# Exploring a nanobody interface with YokF

Target, the SPBc2 prophage-derived endonuclease YokF: MTSHIVVAVYLCAATCQPQQLRVWDGDSFLIGMKHGSERVRVLGLDTAEIDGKCSYEIQMAKKAKRRLAELANGQRIQILRNGKDKYGRTLARVLVNGNDVSQILINEGLARPWHGHREPWC

Starting binder, a nanobody: QVQLQESGGGLVQAGGSLRLSCAASGRTFNINSMGWYRQAPGKERELVATIMIAGFTKYADSVRGRFTIARDNAKNTVYLQMNSLNPEDTAVYYCNAQLLDLELEELVDYWGQGTQVTVSS

Structure prediction before any mutation:
Amino acid sequence: MTSHIVVAVYLCAATCQPQQLRVWDGDSFLIGMKHGSERVRVLGLDTAEIDGKCSYEIQMAKKAKRRLAELANGQRIQILRNGKDKYGRTLARVLVNGNDVSQILINEGLARPWHGHREPWC
Amino acid sequence: QVQLQESGGGLVQAGGSLRLSCAASGRTFNINSMGWYRQAPGKERELVATIMIAGFTKYADSVRGRFTIARDNAKNTVYLQMNSLNPEDTAVYYCNAQLLDLELEELVDYWGQGTQVTVSS
């Protein structure tokens, strides 16, 4: 069973509100601690799976999950929502202090750009 | 792994002011927030003020307007300016820091040893 990393943040839209995020992996998190909390999938990323089939994929997934949590920790977060996927997750660009988290993870080698399909990590 | 050192407590007359300081040392990366709690004799420890690393603050209703929390991120130090003190502010004041612990996958609280603030009438 995959665990979440919980971080406290400030979610900002028209106003800023304190909130907790539950980081599931390198490209997804839940907003809040209640059952049924909004699930967000970060647009533009191909990240390794926590339950991957090889040690490299598992390692990369763990690093991306931890890095997403580090980037959000205590920071000002903006969620630019752009629809939902077929699983009901909110698709969004996510900004940490104005910086696109997907670009940060890609630049750090912890994610790959999304090319319309998932490519193997092993 | 993180140590918090408070200073600035003492005895002050009602209506007076004090400024508390708390410096964090050791493994201080991944700080989420810092703040102050207080505990008077026979009472539970209560929140006074917190400040997140991004600068957002929260205050207990009993101190709002009188106390100001500020943070110097470069020094990992938090300050509490306490104005218009009254005898009910008498307590031991504890510095708190919350840090993200990536191995435990949770926020972990660290506490200072406390500094006494006594407000006489």
């Amino acid at each position: 069973m995959t665990s979440h990393i919980v971080v406290a943040v400030y979610l900002c839209a028209a106003t800023c509100q304190p909130q907790q995020l539950r980081v599931w992996d390198g490209d997804s998190f839940l907003i809040g601690m209640k059952h049924g909390s909004e699930r967000v999938r970060v647009l533009g990323l191909d990240t390794a799976e926590i339950d991957g089939k090889c040690s490299y994929e598992i390692q990369m997934a763990k690093k991306a999950k931890r890095r997403l949590a580090e980037l959000a920790n205590g920071q000002r977060i903006q969620i630019l929502r752009n629809g939902k996927d077929k699983y009901g997750r909110t698709l969004a660009r996510v900004l940490v202090n104005g910086n696109d988290v997907s670009q940060i993870l890609i630049n750090e080698g912890l994610a790959r750009p999304w090319h319309g399909h998932r490519e193997p990590w092993c | 792994q993180v140590q918090l050192q408070e200073s600035g407590g003492g005895l002050v007359q009602a209506g007076g002011s004090l400024r508390l300081s708390c410096a964090a040392s050791g493994r201080t990366f991944n700080i989420n927030s810092m703040g102050w709690y207080r505990q008077a004799p026979g009472k539970e420890r209560e929140l006074v003020a917190t400040i997140m690393i991004a600068g957002f603050t929260k205050y207990a209703d009993s101190v709002r307007g009188r106390f100001t929390i500020a943070r110097d991120n470069a020094k990992n130090t938090v300050y509490l300016q306490m104005n218009s003190l009254n005898p009910e502010d008498t307590a031991v004041y504890y510095c708190n820091a919350q840090l993200l612990d990536l191995e435990l996958e949770e926020l972990v609280d660290y506490w200072g040893q406390g500094t006494q603030v006594t407000v006489s009438s």

The site spans a target strand from Ile5 to Tyr10, a helix carrying Lys65, Arg66, Ala69 and Glu70, and a loop from Asn73 to Gln75 that leads into Arg76. The nanobody meets it with its variable loops, CDR1, CDR2 and CDR3. Numbering is sequential along each chain.

All structures and outcomes here are model predictions, not experimental results. Each variant mutates the baseline, the best binder so far.

## Around the target's Asn73

Q: Would isoleucine 31 to phenylalanine, with asparagine 32 to serine, be worth keeping?

A: No, predicted binding declines. In CDR1, Ile31 only grazes the target's Asn73, while Asn32 hydrogen-bonds to it and to the Ala8 backbone. The variant has no reliable pose, and neither mutation can be singled out.

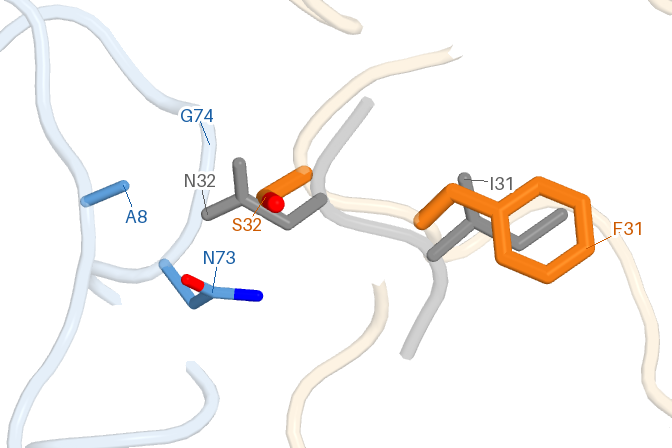
Isoleucine 31 to phenylalanine and asparagine 32 to serine near Ala8, Asn73 and Gly74, with old side chains gray, new ones orange and target residues blue. These views use one predicted model apiece and draw its polar contacts as dashes; the description keeps to bonds found in a majority of the models.

Q: What does leucine 100 to serine do to binding?

A: Predicted binding becomes much weaker. This CDR3 leucine lies against the target's Val7, Ala69 and Asn73. Small, polar serine probably cannot fill that space, and the model finds no convincing pose.

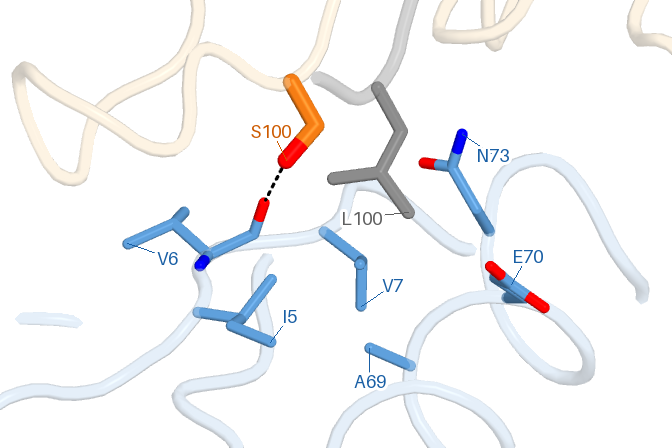
Leucine 100 to serine, with the target's Val7, Ala69 and Asn73.

Q: Does asparagine 32 to threonine outperform the baseline?

A: Yes, in the prediction, and it becomes the baseline. Threonine gives up the hydrogen bond to the target's Ala8 backbone but still bonds to and rests against Asn73. The binder's Leu100 also reaches the target's Ile5. A compact polar side chain may simply fit better.

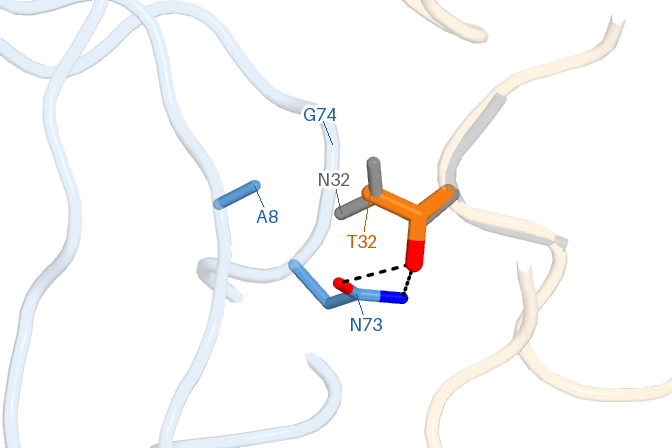
Asparagine 32 to threonine, with the target's Ala8, Asn73 and Gly74.

## CDR2 and the target's Tyr10

Q: Does phenylalanine 56 to isoleucine, with leucine 107 to isoleucine, improve, impair or maintain binding?

A: It likely maintains predicted binding, so the baseline stays. Ile56 keeps the target's Tyr10 and Arg76 but loses Cys16, while Ile107 in CDR3 adds Ala8 to its Val7 contact. New backbone hydrogen bonds to the target's Arg76 and Val6 bring no clear net gain.

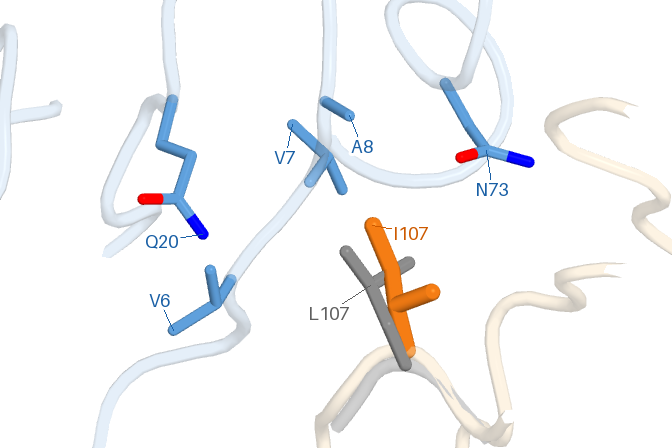
Leucine 107 to isoleucine, with the target's Val6, Val7 and Ala8.

Q: Is alanine 54 to histidine, with phenylalanine 56 to glutamate, worth adopting?

A: No, modelled binding falls sharply. His54 gains a hydrogen bond to the target's Asn97 but loses alanine's backbone bond with Gly74. Glu56 stays against Tyr10, loses Cys16 and forms a salt bridge with Arg76. These polar gains apparently cannot replace the original fit.

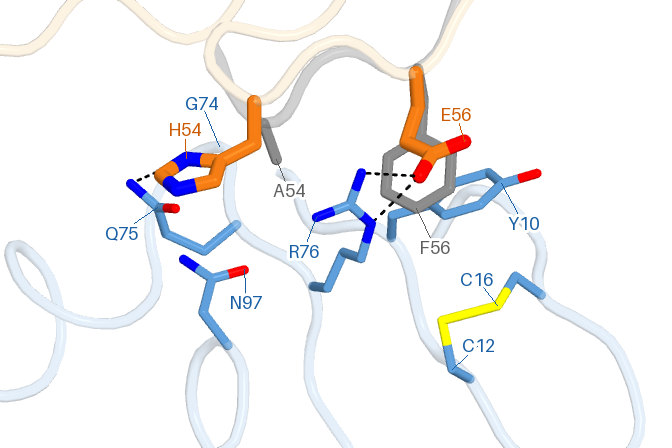
Alanine 54 to histidine and phenylalanine 56 to glutamate, with the target's Tyr10, Gly74, Arg76 and Asn97.

Q: How does alanine 54 to tyrosine affect binding?

A: Predicted binding becomes far weaker. Ala54 sits against the target's Gln75, its backbone bonded to Gly74. Tyrosine yields no dependable pose, suggesting that a large ring crowds this close approach.

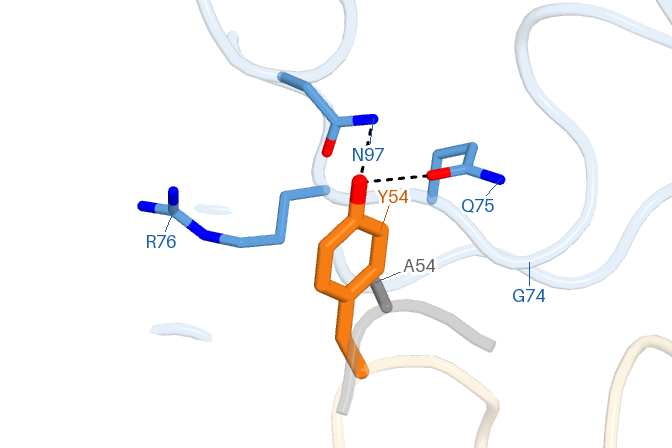
Alanine 54 to tyrosine, with the target's Gly74, Gln75 and Arg76.

Q: Does methionine 52 to tryptophan, with glutamate 105 to valine, beat the baseline?

A: No, it is predicted to underperform. Like methionine, Trp52 covers the target's Ala8, Val9, Tyr10 and Gly74. In CDR3, Val105 keeps Ile5 but loses glutamate's hydrogen bond to Ser3 and salt bridge with Lys65. Packing on the target's Asn73 and Arg66 also loosens. The lost polar contacts are plausible causes, though tryptophan may contribute.

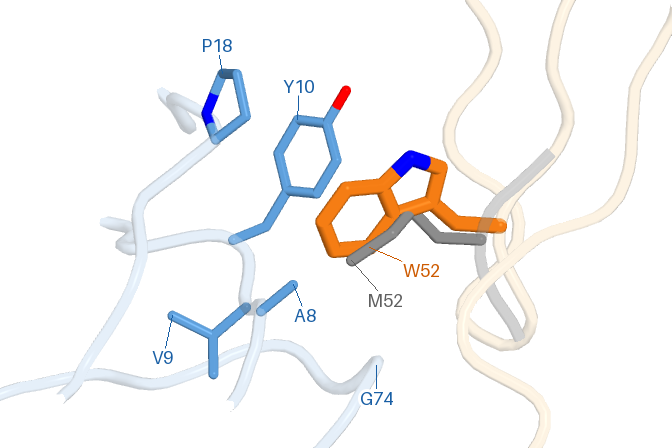
Methionine 52 to tryptophan, with the target's Ala8, Val9, Tyr10 and Gly74.

## Along the target's strand

Q: Is leucine 100 to lysine likely to help, hurt or leave binding alone?

A: It is expected to hurt badly. Leu100 nestles among the target's Ile5, Val7, Ala69 and Asn73. Burying a charge in such mostly nonpolar surroundings is usually costly, and no credible pose emerges.

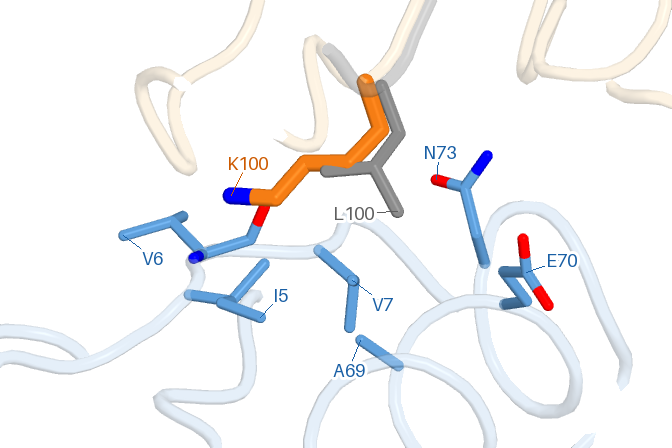
Leucine 100 to lysine, overlaid on the baseline pose near the target's Ile5, Val7, Ala69 and Asn73.

Q: Would methionine 52 to phenylalanine, with alanine 54 to glycine, be worth keeping?

A: Yes, predicted binding improves, and both join the baseline. Phe52 covers the same target patch as methionine. Gly54 loses the Gln75 contact, keeps the Gly74 bond and adds a backbone hydrogen bond to Tyr10. The binder's Phe56 shifts from the target's Arg76 to Pro18, and the binder's Glu105 pairs backbones with Val6. A flat ring and a flexible glycine may settle CDR2 more snugly, but their contributions cannot be separated.

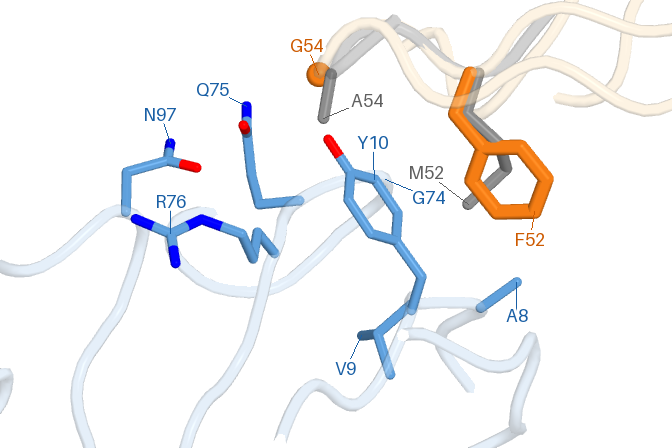
Methionine 52 to phenylalanine and alanine 54 to glycine, with the target's Ala8, Val9, Tyr10 and Gly74.

Q: What consequence does leucine 107 to methionine have?

A: Computed binding becomes weaker. Leucine presses against the target's Val6, Val7 and Ala8, which methionine only brushes, and the binder's Glu105 loses its backbone bond with Val6. A branched side chain seems to hold this stretch better.

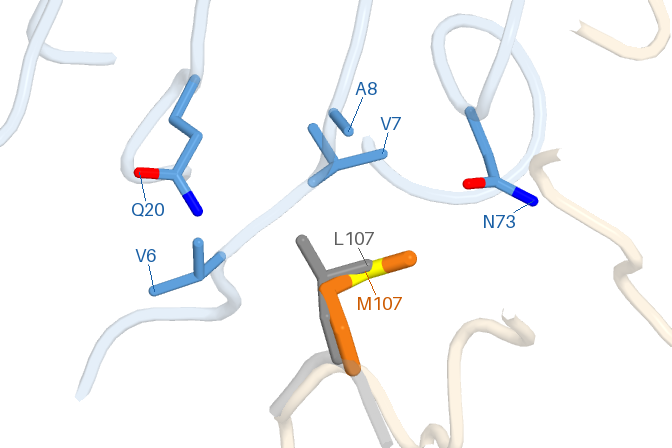
Leucine 107 to methionine, with the target's Val6, Val7 and Ala8.

Q: Does threonine 32 to isoleucine, with glycine 55 to asparagine, outperform the baseline?

A: No, its predicted binding is far poorer, with no trustworthy pose. Isoleucine lacks the hydroxyl that lets Thr32 bond to the target's Asn73. Asparagine adds bulk in CDR2 where Gly55 skims the target's Tyr10. Either could be responsible.

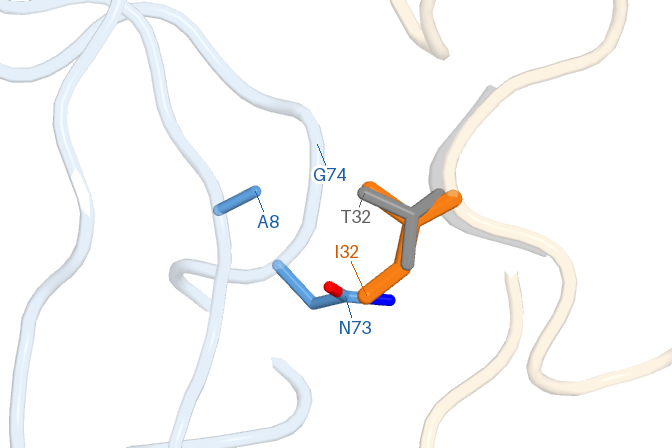
Threonine 32 to isoleucine, overlaid on the baseline pose near the target's Ala8, Asn73 and Gly74.

## CDR3 beside the target's helix

Q: Does leucine 102 to proline improve, impair or maintain binding?

A: It greatly impairs predicted binding, leaving the pose uncertain. Leu102 spans the target's Ile5, Arg66 and Glu70. Proline has less reach and constrains the backbone, so it may both shed contacts and distort CDR3.

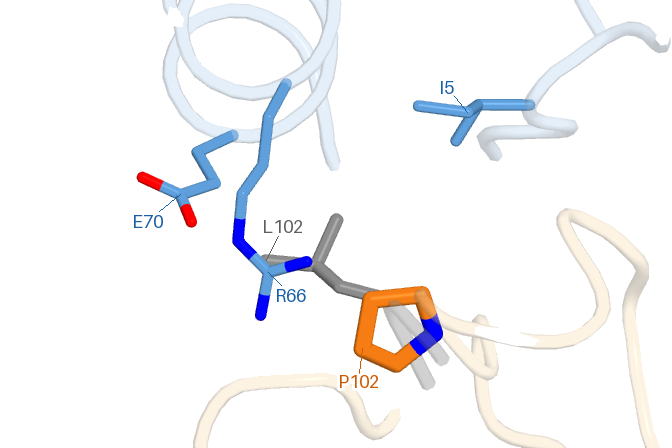
Leucine 102 to proline, with the target's Ile5, Arg66 and Glu70.

Q: Is phenylalanine 56 to aspartate, with leucine 100 to tyrosine, worth adopting?

A: No, predicted binding drops steeply, and the model cannot place the binder reliably. Aspartate puts a charge where Phe56 meets the target's Tyr10, Cys16 and Pro18. Tyrosine may be too large for Leu100's niche between strand and helix. The blame cannot be divided.

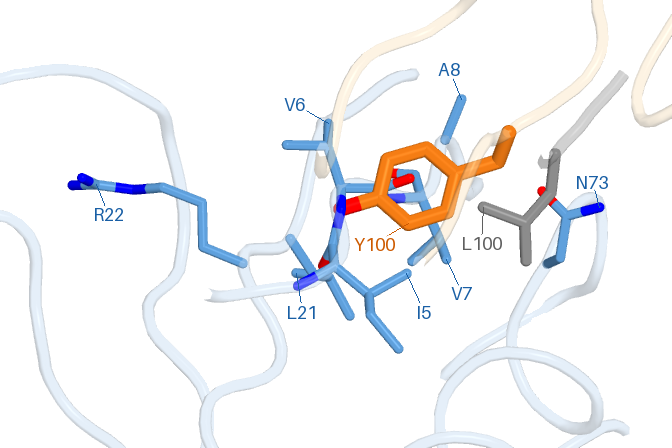
Leucine 100 to tyrosine, overlaid on the baseline pose near the target's Ile5, Val7 and Asn73.

Q: What happens with leucine 102 to aspartate plus glutamate 106 to arginine?

A: Modelled binding becomes much weaker, with no settled pose. Aspartate removes leucine's nonpolar contact with the target's Ile5 and could repel Glu70. Glu106 has only glancing contact with the target's Val6, but reversing its charge may matter too.

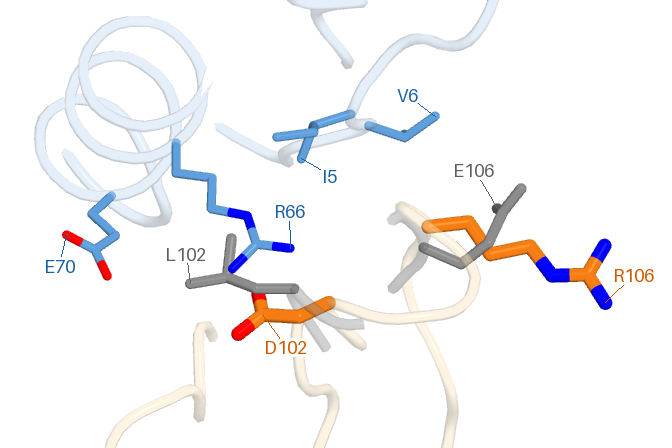
Leucine 102 to aspartate and glutamate 106 to arginine, overlaid on the baseline pose near the target's Ile5, Val6, Arg66 and Glu70.

## The binder's nonpolar contacts

Q: Does phenylalanine 52 to leucine beat the baseline?

A: No, it is predicted to fall far short. Leucine keeps the target's Val9 and Tyr10 but loses Ala8 and Gly74. The binder also loses its backbone bonds to Tyr10 and Val6, and Leu107 slips off Val6. Position 52 apparently needs enough reach to span strand and loop.

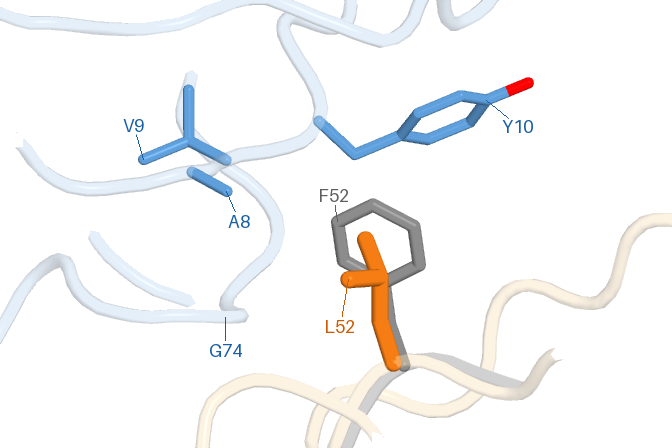
Phenylalanine 52 to leucine, with the target's Ala8, Val9, Tyr10 and Gly74.

Q: Is leucine 100 to valine likely to help, hurt or leave binding alone?

A: It is expected to hurt severely, and no clear pose results. Valine is nonpolar but shorter, probably too short to bridge the target's Ile5, Val7, Ala69 and Asn73. Shape seems to matter alongside chemistry.

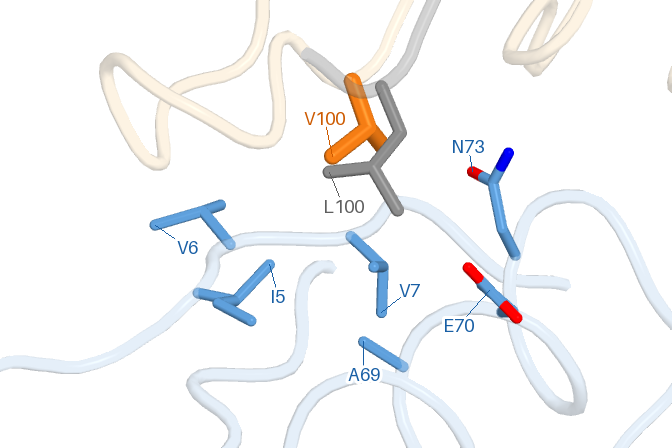
Leucine 100 to valine, with the target's Ile5, Val7, Ala69 and Asn73.

Q: Would phenylalanine 56 to valine be worth keeping?

A: Yes, predicted binding improves, and it joins the baseline. Valine keeps the target's Tyr10 and trades Cys16 and Pro18 for Arg76. The binder's Gly54 moves its backbone bond from Tyr10 to Arg76. The smaller side chain may let CDR2 lean toward that arginine.

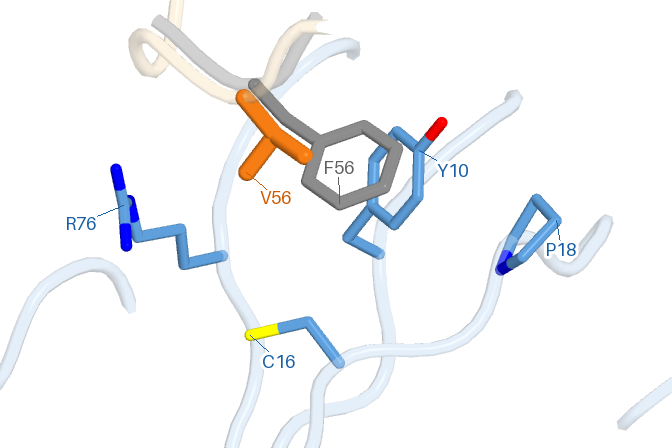
Phenylalanine 56 to valine, with the target's Tyr10, Cys16, Pro18 and Arg76.

## What this target wants

The best design carries Thr32, Phe52, Gly54 and Val56. Its interface is modelled with confidence, and its predicted binding is far better than the starting nanobody's.

Its sequence: QVQLQESGGGLVQAGGSLRLSCAASGRTFNITSMGWYRQAPGKERELVATIFIGGVTKYADSVRGRFTIARDNAKNTVYLQMNSLNPEDTAVYYCNAQLLDLELEELVDYWGQGTQVTVSS

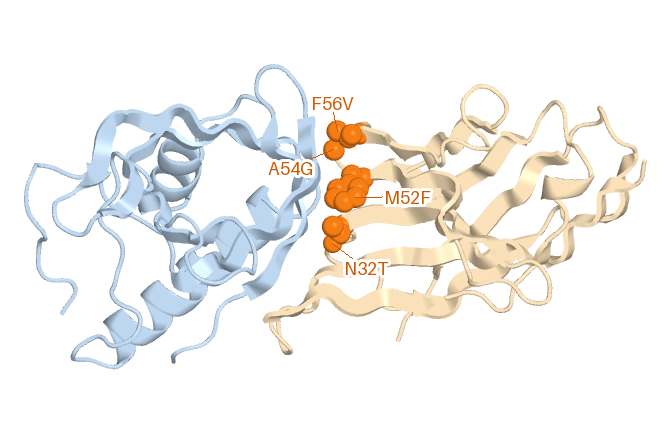
The final complex, with the target pale blue, the binder pale orange and side chains that differ from the start as orange spheres.

In the binder's CDR3, the predictions favor leucine at 100 between the target's strand and helix, leucine at 102 against Ile5, and a branched nonpolar residue at 107. Glu103 and Glu105 complement the target's Arg66 and Lys65, though neither is tested alone.

In CDR1 and CDR2, they favor threonine at 32 to hydrogen-bond with the target's Asn73, phenylalanine at 52 to span Ala8 through Tyr10 and Gly74, a tiny residue at 54, and valine at 56 against Tyr10 and Arg76.

They argue against shortening or charging Leu100, proline at 102, methionine at 107, leucine at 52 and bulk at 54. Acidic residues at 56 or 102 also look risky, although that evidence comes only from paired mutations.